# Fitting an antibody to a phage head completion protein

How can an antibody cover exposed hydrophobic side chains while satisfying the charges of both signs around them? That is the problem posed by this site on a phage head completion protein from Eubacteriales.

Target sequence: MYIINPGEFKHRFELQELKIGIDVDNIPTKQLTTILMAKCRVRNNVASNKELDNGERTAITKIITARYPKHLVDFDVEDANRYKVLYNNKTYEVISMSNIREENKYLQINIGVTE

Starting antibody Fv: VH: EVQLVESGGGLIQPGGSLRLSCVVSGFTISNYFMSWIRQAPGKGLEWVSVINTLGNAFYADSVKGRFTISRDSSQNTLYLQMNSLRAEDTAVYYCARLRFYFDAWGQGTLVTVSS VL: DIQMTQSPSPLSASVGDRVTITCQASQDIGDDLNWYQQKPGKAPKLLIHDATTLQAGVPSRFSGSGSGTDFTFTISSLQPEDIATYYCQQWDEEKTTFGGGTKVEIK

This is the structural model for those sequences.
Amino acid sequence: MYIINPGEFKHRFELQELKIGIDVDNIPTKQLTTILMAKCRVRNNVASNKELDNGERTAITKIITARYPKHLVDFDVEDANRYKVLYNNKTYEVISMSNIREENKYLQINIGVTE
Amino acid sequence: EVQLVESGGGLIQPGGSLRLSCVVSGFTISNYFMSWIRQAPGKGLEWVSVINTLGNAFYADSVKGRFTISRDSSQNTLYLQMNSLRAEDTAVYYCARLRFYFDAWGQGTLVTVSS
Amino acid sequence: DIQMTQSPSPLSASVGDRVTITCQASQDIGDDLNWYQQKPGKAPKLLIHDATTLQAGVPSRFSGSGSGTDFTFTISSLQPEDIATYYCQQWDEEKTTFGGGTKVEIK
Repeated sequence: MYIINPGEFKHRFELQELKIGIDVDNIPTKQLTTILMAKCRVRNNVASNKELDNGERTAITKIITARYPKHLVDFDVEDANRYKVLYNNKTYEVISMSNIREENKYLQINIGVTE
Repeated sequence: EVQLVESGGGLIQPGGSLRLSCVVSGFTISNYFMSWIRQAPGKGLEWVSVINTLGNAFYADSVKGRFTISRDSSQNTLYLQMNSLRAEDTAVYYCARLRFYFDAWGQGTLVTVSS
Repeated sequence: DIQMTQSPSPLSASVGDRVTITCQASQDIGDDLNWYQQKPGKAPKLLIHDATTLQAGVPSRFSGSGSGTDFTFTISSLQPEDIATYYCQQWDEEKTTFGGGTKVEIK
């Protein structure tokens, strides 16, 4: 059993969502929009690569722990593909998320890159 | 260059209504959390309201039910609709951009509620 | 809601003095505390964020310390241009609370 200490939440991250916007030519486009700004604990993970069907590799490189976003309307912890994470001026893919112990208190976000 | 310019302040009787505007430039308003902060003459700062990038709004208890924050992304403008005004609502109202803290402020617009 | 208690207010000091302002939160807010300077007739300006981090362009005579519930803001050597009111502020991802402010004056 491990204990989550929110005093370790010292790093900033932004949770982002792809939303439909309109570009300068009045054409609908998807744009990343920050939907949550929060502090977190970050742990580096030694990546294990998985080869995708198209030859791409996806690996978890960082594990984020933060407070569960109780007041973020329409947040879906099960739908990782909706989201990206901005951390240290770099955008990461959200590989998976979990509501830790289903308690609506802490969120784990596994992030990485596709290379 | 980031700029925020408030307008719409003035003298109003108790029970009246006013709408404040804040025109922003140097950033797209819908990509940021935006807030109103007020300061009664000779008094400290009091947070009033925030609108997040999803359009969800939160209010101080002192204004809840009377004030409505909104934005118009096409005009890059933040609004505060103030209804049922009271003498204690007399203040300079600042528009501010929130990114973990208030990193940009307007010059303020004065609202005076007096019989 | 979180309440922020700020002291002293007001504060009189001489040019060159070390000035210390404290801020106390009604519950543990970690390091989610910011400090603002407001000069007469002007909008507030961010000096310190996350309790201790100096905003870019802010002179090094300004500093902040603390975590949890007790926070301190210090001007190591008061200058004439530092005459202002100073506010602490917290944000809990939904709501914001300011301290009552500390007006710093030259005696």

All structures and binding outcomes here are predictions, with no measurement behind them. H: and L: mark the heavy and light chains, numbered sequentially; unprefixed residues belong to the target. Each variant is built on and compared with the working design, the best so far, and its substitutions carry forward only if it improves on that design.

## H:F33->K + H:F58->L + H:F100->W

Q: H:F33 rests on M37, H:F58 grazes H71, and H:F100 covers R12, E14, M37 and A38. What happens when all three change?

A: The variant is predicted to bind more weakly. No reliable pose emerges, so contacts cannot explain the loss.

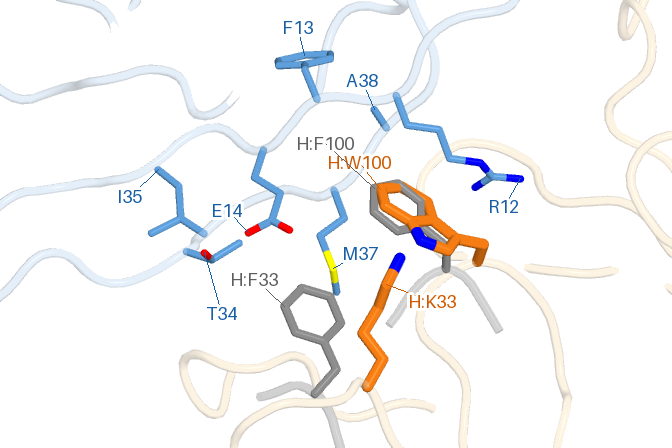
H:F100->W and H:F33->K near target R12, E14 and M37, with old side chains gray, new ones orange and target residues blue. Here and below, any dashes link polar atoms that lie close in one sampled model; the description keeps to bonds found in a majority of the models.

## H:N56->Q + L:D31->E + L:W91->F

Q: H:N56 brushes H71 and V73, L:D31 pairs with K39, and L:W91 lies against M37. Do conservative substitutions matter here?

A: They are expected to enhance affinity greatly, giving a new working design. H:Q56 hydrogen-bonds to the H71 backbone, L:F91 stays on M37, and L:E31 only skims K10. H:L98 also reaches M37, while L:D32 and L:N34 engage R12. Glutamine's extra reach may help, though the credit cannot be divided.

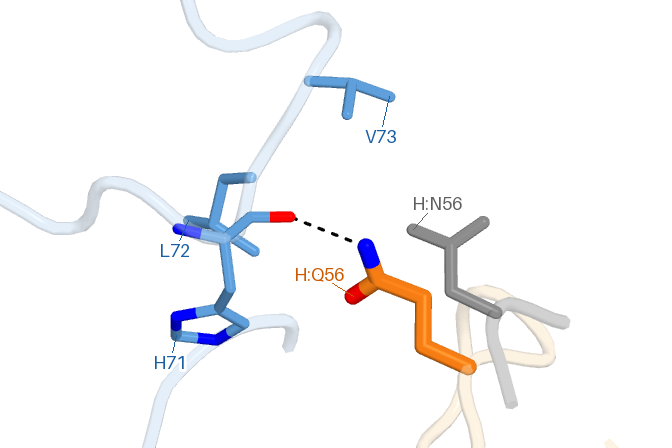
H:N56->Q beside target H71, L72 and V73.

## H:F100->I + L:E31->L + L:N34->R

Q: H:F100 spans R12 through E14, M37 and A38; L:E31 skims K10; L:N34 hydrogen-bonds to R12. How does this trio fare?

A: It is predicted to be very harmful. Without a dependable pose, we can only suspect that isoleucine covers too little or that the added arginine repels R12.

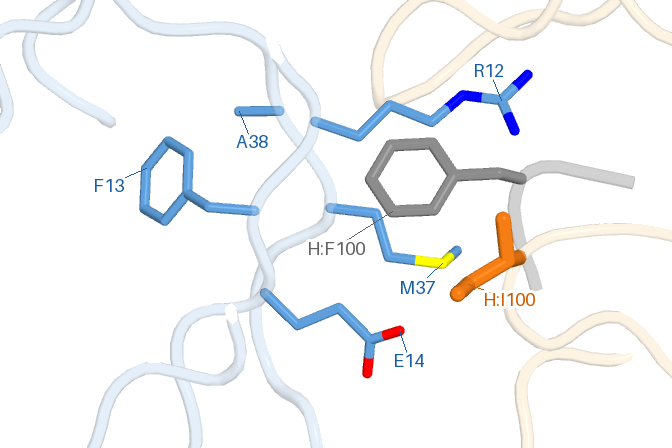
H:F100->I, overlaid on the earlier design's pose, with target R12, E14 and M37.

## H:F100->M + L:E93->T

Q: H:F100 and L:E93 both touch A38. Can methionine and threonine stand in?

A: Predicted binding is far weaker. The pose is again uncertain, but both nonaromatic replacements for H:F100 accompany large losses, suggesting that its ring matters.

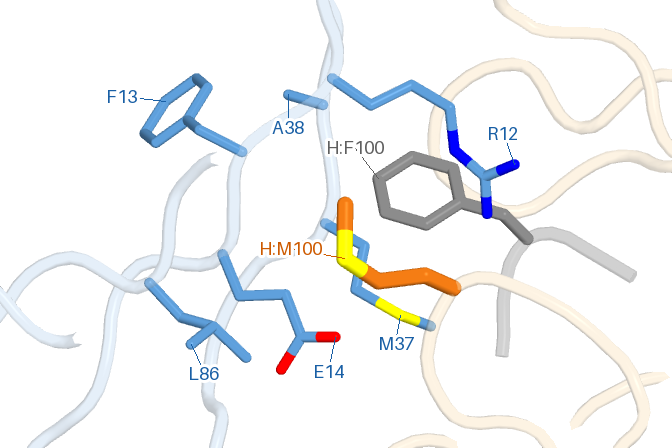
H:F100->M with target R12, E14, M37 and A38.

## H:Q56->N + H:R99->D + H:F100->W

Q: H:Q56 bonds to the H71 backbone, H:R99 pairs with E14 and touches M37, and H:F100 lies alongside. What follows from these substitutions?

A: They are expected to reduce affinity. H:W100 keeps most of the old packing and hydrogen-bonds to E14, but H:N56 loses the backbone bond. H:D99 puts negative charge beside E14, a likely source of repulsion.

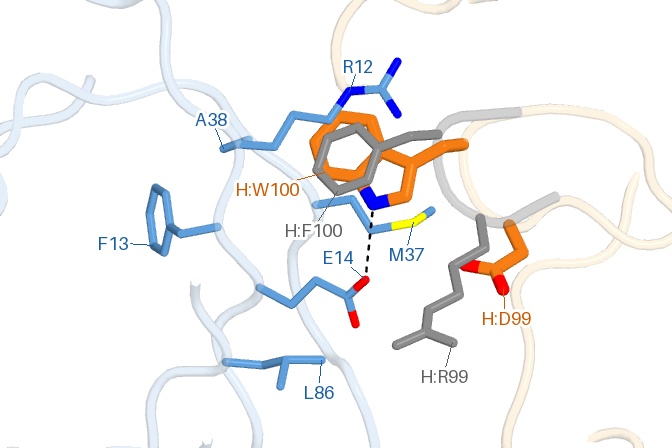
H:F100->W and H:R99->D around target R12, E14 and M37.

## H:I29->V + H:Y101->E

Q: H:I29 has no lasting target contact, and H:Y101 only grazes R12. What do valine and glutamate do?

A: The pair is predicted to be helpful and enters the working design. H:V29 stays out of contact, while H:E101 forms a salt bridge with R12, which loses its links to L:D32 and L:N34. H:Q56 adds a bond to the V73 backbone. The new charge pairing is the likeliest contributor.

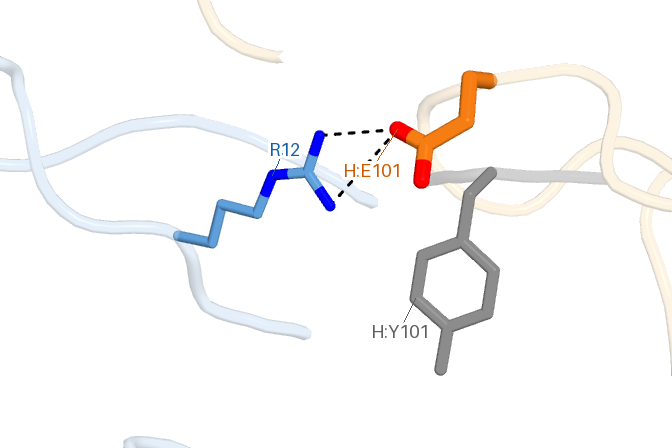
H:Y101->E next to target R12.

## H:Q56->N + L:E31->K + L:E93->W

Q: H:Q56 bonds to the backbone of H71 and V73, L:E31 now pairs with K10, and L:E93 touches A38 and H71. Where does replacing them lead?

A: To much weaker predicted binding. L:W93 lies against L36, H71 and L72, but H:N56 loses the backbone bonds and L:K31 loses the salt bridge. Added packing apparently cannot repay those polar losses.

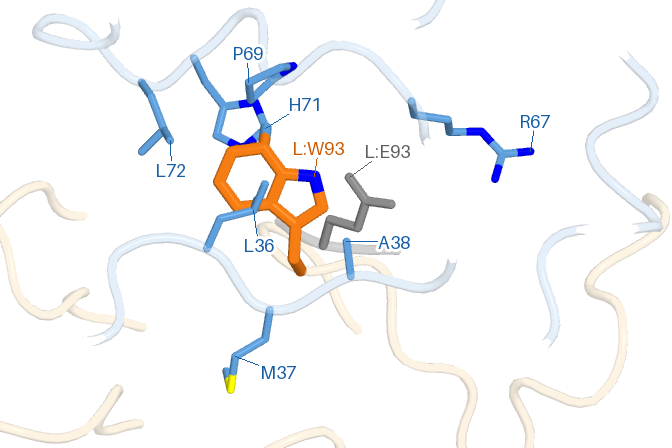
L:E93->W among target L36, H71 and L72.

## H:F33->L + H:L54->Y + L:D32->G

Q: H:F33 covers I35 and M37, H:L54 touches I35, and L:D32 pairs with K39. What is the net effect?

A: Affinity is expected to fall. H:Y54 hydrogen-bonds to E17 and packs widely, yet H:L33 lets go of I35 and glycine cannot pair with K39. These losses may mask a useful tyrosine.

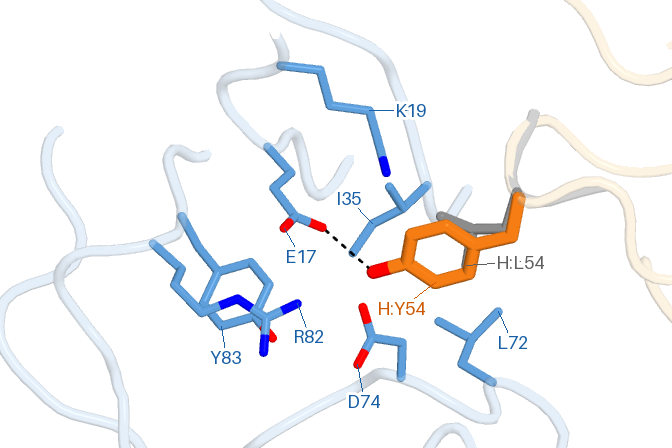
H:L54->Y near target E17, K19, I35 and D74.

## H:F33->I + L:F91->A

Q: H:F33 and L:F91 both press on M37. Will aliphatic side chains serve?

A: The variant is predicted to bind far more weakly. H:I33 keeps M37 but not I35, L:A91 makes no steady contact, and H:L98 also leaves M37. The hydrophobic center is probably underfilled.

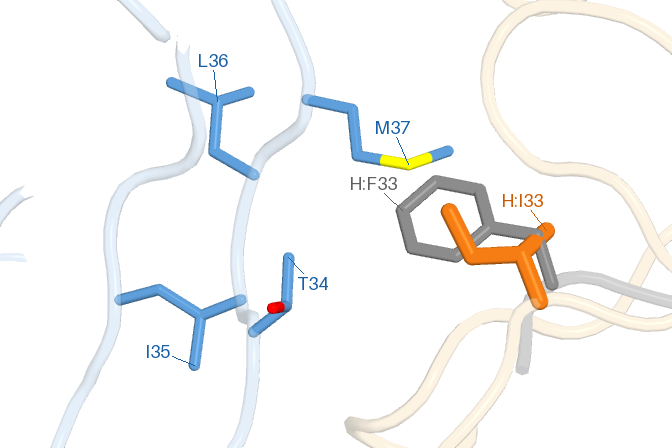
H:F33->I by target I35 and M37.

## H:L54->R + L:E94->T

Q: H:L54 rests on I35, and L:E94 barely reaches H71. What about arginine and threonine?

A: Tighter binding is predicted, making this the working design. H:R54 keeps I35, pairs with E17 and bonds to the backbone of V73 and D74; L:T94 settles against H71. Arginine's long stem and charged tip plausibly suit this mixed surface, despite nearby R82.

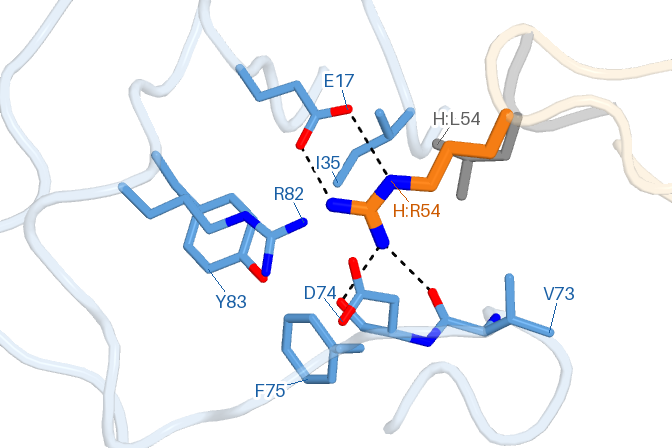
H:L54->R with target E17, I35, V73, D74 and R82.

## H:F33->Q + H:T53->G + H:R99->K

Q: H:F33 covers I35 and M37, H:T53 touches T33 and bonds to the T34 backbone, and H:R99 pairs with E14. How do their replacements compare?

A: They are expected to reduce affinity sharply. H:K99 preserves the salt bridge, but H:Q33 hardly touches M37, and H:G53 trades threonine's contacts for a backbone bond to K19. Lost hydrophobic cover is a likely cause.

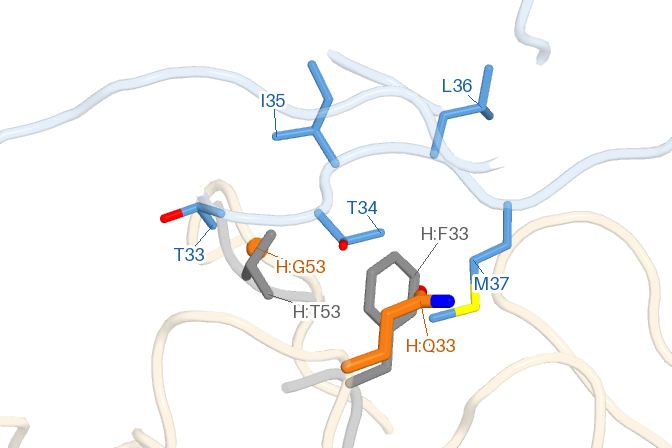
H:T53->G and H:F33->Q along target T33, T34, I35 and M37.

## H:F33->D + L:N34->G

Q: H:F33 sits on I35 and M37, while L:N34 now only brushes R12. What do aspartate and glycine bring?

A: A large predicted loss of affinity. No trustworthy pose is found, though burying a charge against hydrophobic residues would presumably be costly.

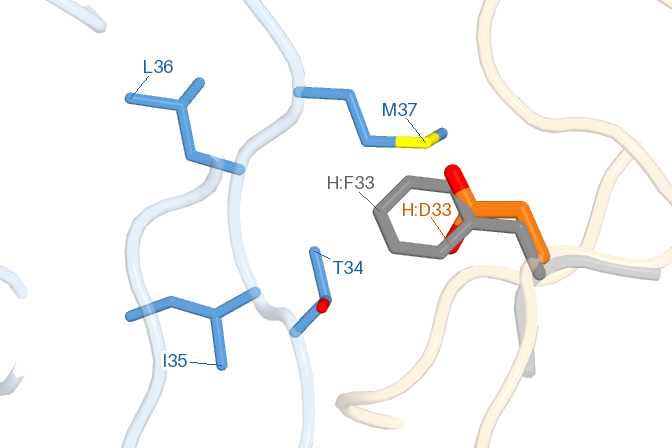
H:F33->D, superimposed on the earlier design's pose, with target I35 and M37.

## H:R54->A + H:E101->Q + L:F91->E

Q: H:R54 pairs with E17, H:E101 pairs with R12, and L:F91 touches M37. What if the charges are redistributed?

A: The change is predicted to be harmful. L:E91 forms salt bridges with R12 and K39 but abandons M37, H:Q101 retains a hydrogen bond to R12, and H:A54 loses contact. The new pairings seem insufficient compensation.

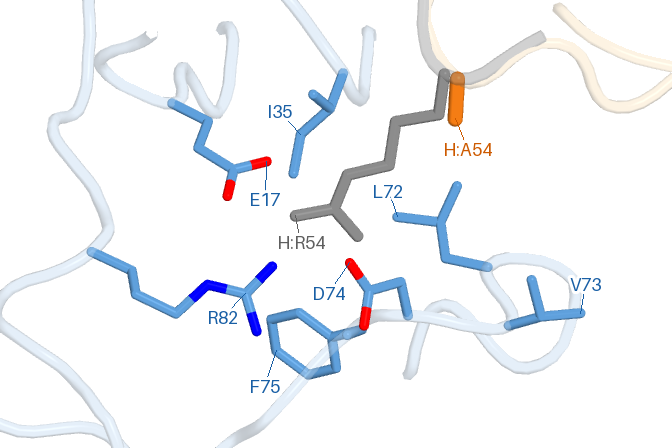
H:R54->A near target E17, I35 and D74.

## H:Q56->W + L:D32->F

Q: H:Q56 bonds to the backbone of H71 and V73, and L:D32 pairs with K39. How do aromatic rings do here?

A: Weaker binding is predicted. H:W56 lies along L72 through D74, and L:F32 against K10 through R12 and K39, but the old polar links vanish. H:R54 also swaps its backbone bonds for a D74 salt bridge. Specific pairing seems to matter more than bulk here.

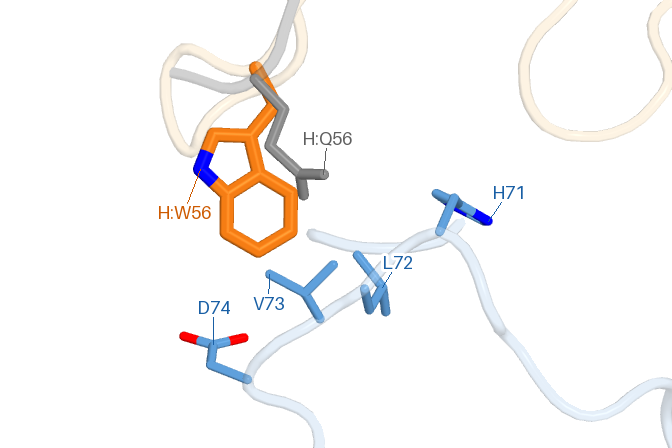
H:Q56->W against target H71 through D74.

## H:Q56->M + H:L98->I + L:D32->W

Q: H:Q56 and L:D32 hold those same partners, and H:L98 touches M37. What comes of these hydrophobic replacements?

A: They are expected to lower affinity. H:M56 contacts L72, L:W32 covers A38 and K39, and H:I98 barely reaches M37. Again, packing probably fails to replace the hydrogen bonds and salt bridge.

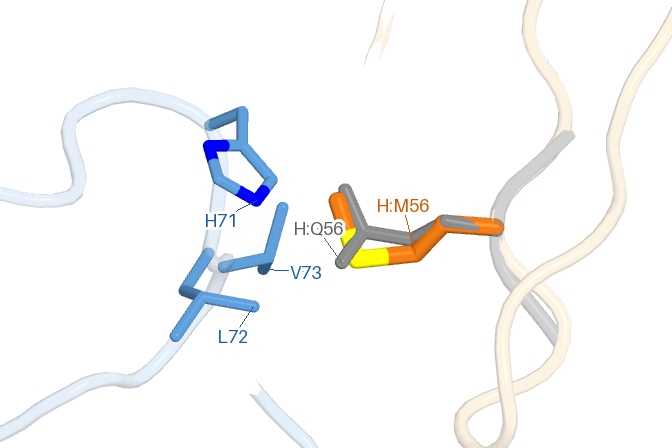
H:Q56->M beside target H71, L72 and V73.

## H:F33->I + H:R54->N + H:F58->Y

Q: H:F33 covers I35 and M37, H:R54 reaches E17, I35, V73 and D74, and H:F58 touches H71. How does this combination turn out?

A: It is predicted to bind much more weakly. H:Y58 gains a bond to the H71 backbone, but H:N54 only grazes K19 and L72. Neither it nor H:I33 holds I35, which probably contributes.

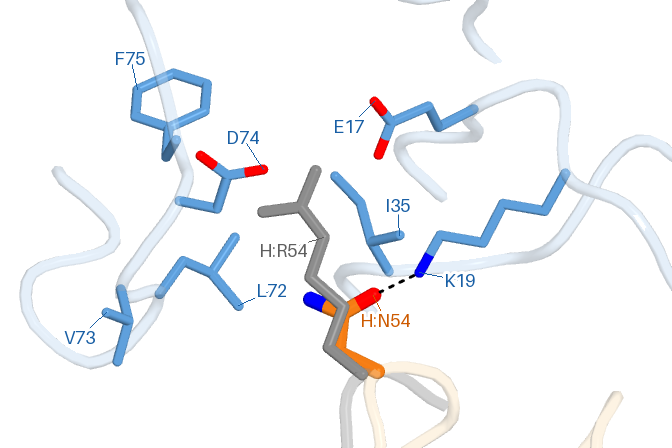
H:R54->N near target E17, K19, I35 and L72.

## What the target wants

The best design carries H:I29->V + H:L54->R + H:N56->Q + H:Y101->E + L:D31->E + L:W91->F + L:E94->T. It is predicted to bind far more tightly than the start, with a confidently modelled interface.

Final sequence: VH: EVQLVESGGGLIQPGGSLRLSCVVSGFTVSNYFMSWIRQAPGKGLEWVSVINTRGQAFYADSVKGRFTISRDSSQNTLYLQMNSLRAEDTAVYYCARLRFEFDAWGQGTLVTVSS VL: DIQMTQSPSPLSASVGDRVTITCQASQDIGEDLNWYQQKPGKAPKLLIHDATTLQAGVPSRFSGSGSGTDFTFTISSLQPEDIATYYCQQFDETKTTFGGGTKVEIK

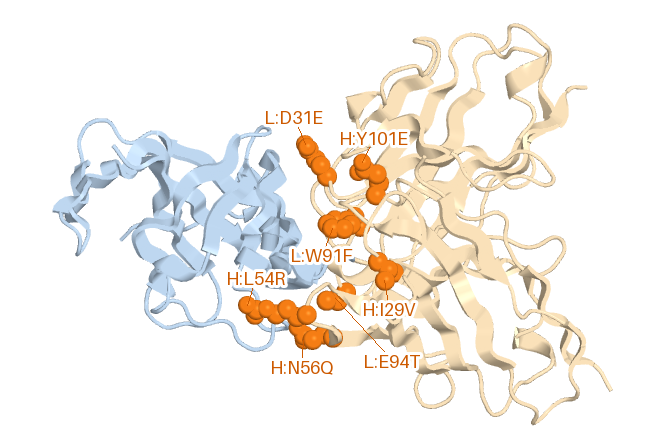
The final complex, with the target pale blue, the binder pale orange and side chains that differ from the start as orange spheres.

Because substitutions come in groups, each position's role is inferred. The predictions favor a hydrophobic center, with H:F33, H:L98, H:F100 and L:F91 gathered on M37 and H:F33 extending over I35.

Around it they favor complementary charges: acidic H:E101, L:D32 and L:D50 facing R12 and K39, and basic H:R99 and H:R54 facing E14 and E17. Polar side chains should be long enough to reach the target's backbone, as H:Q56 and H:R54 do between H71 and D74.

They argue against shrinking or charging the central aromatics, placing an acid beside E14, and trading the rim's hydrogen bonds and salt bridges for hydrophobic bulk.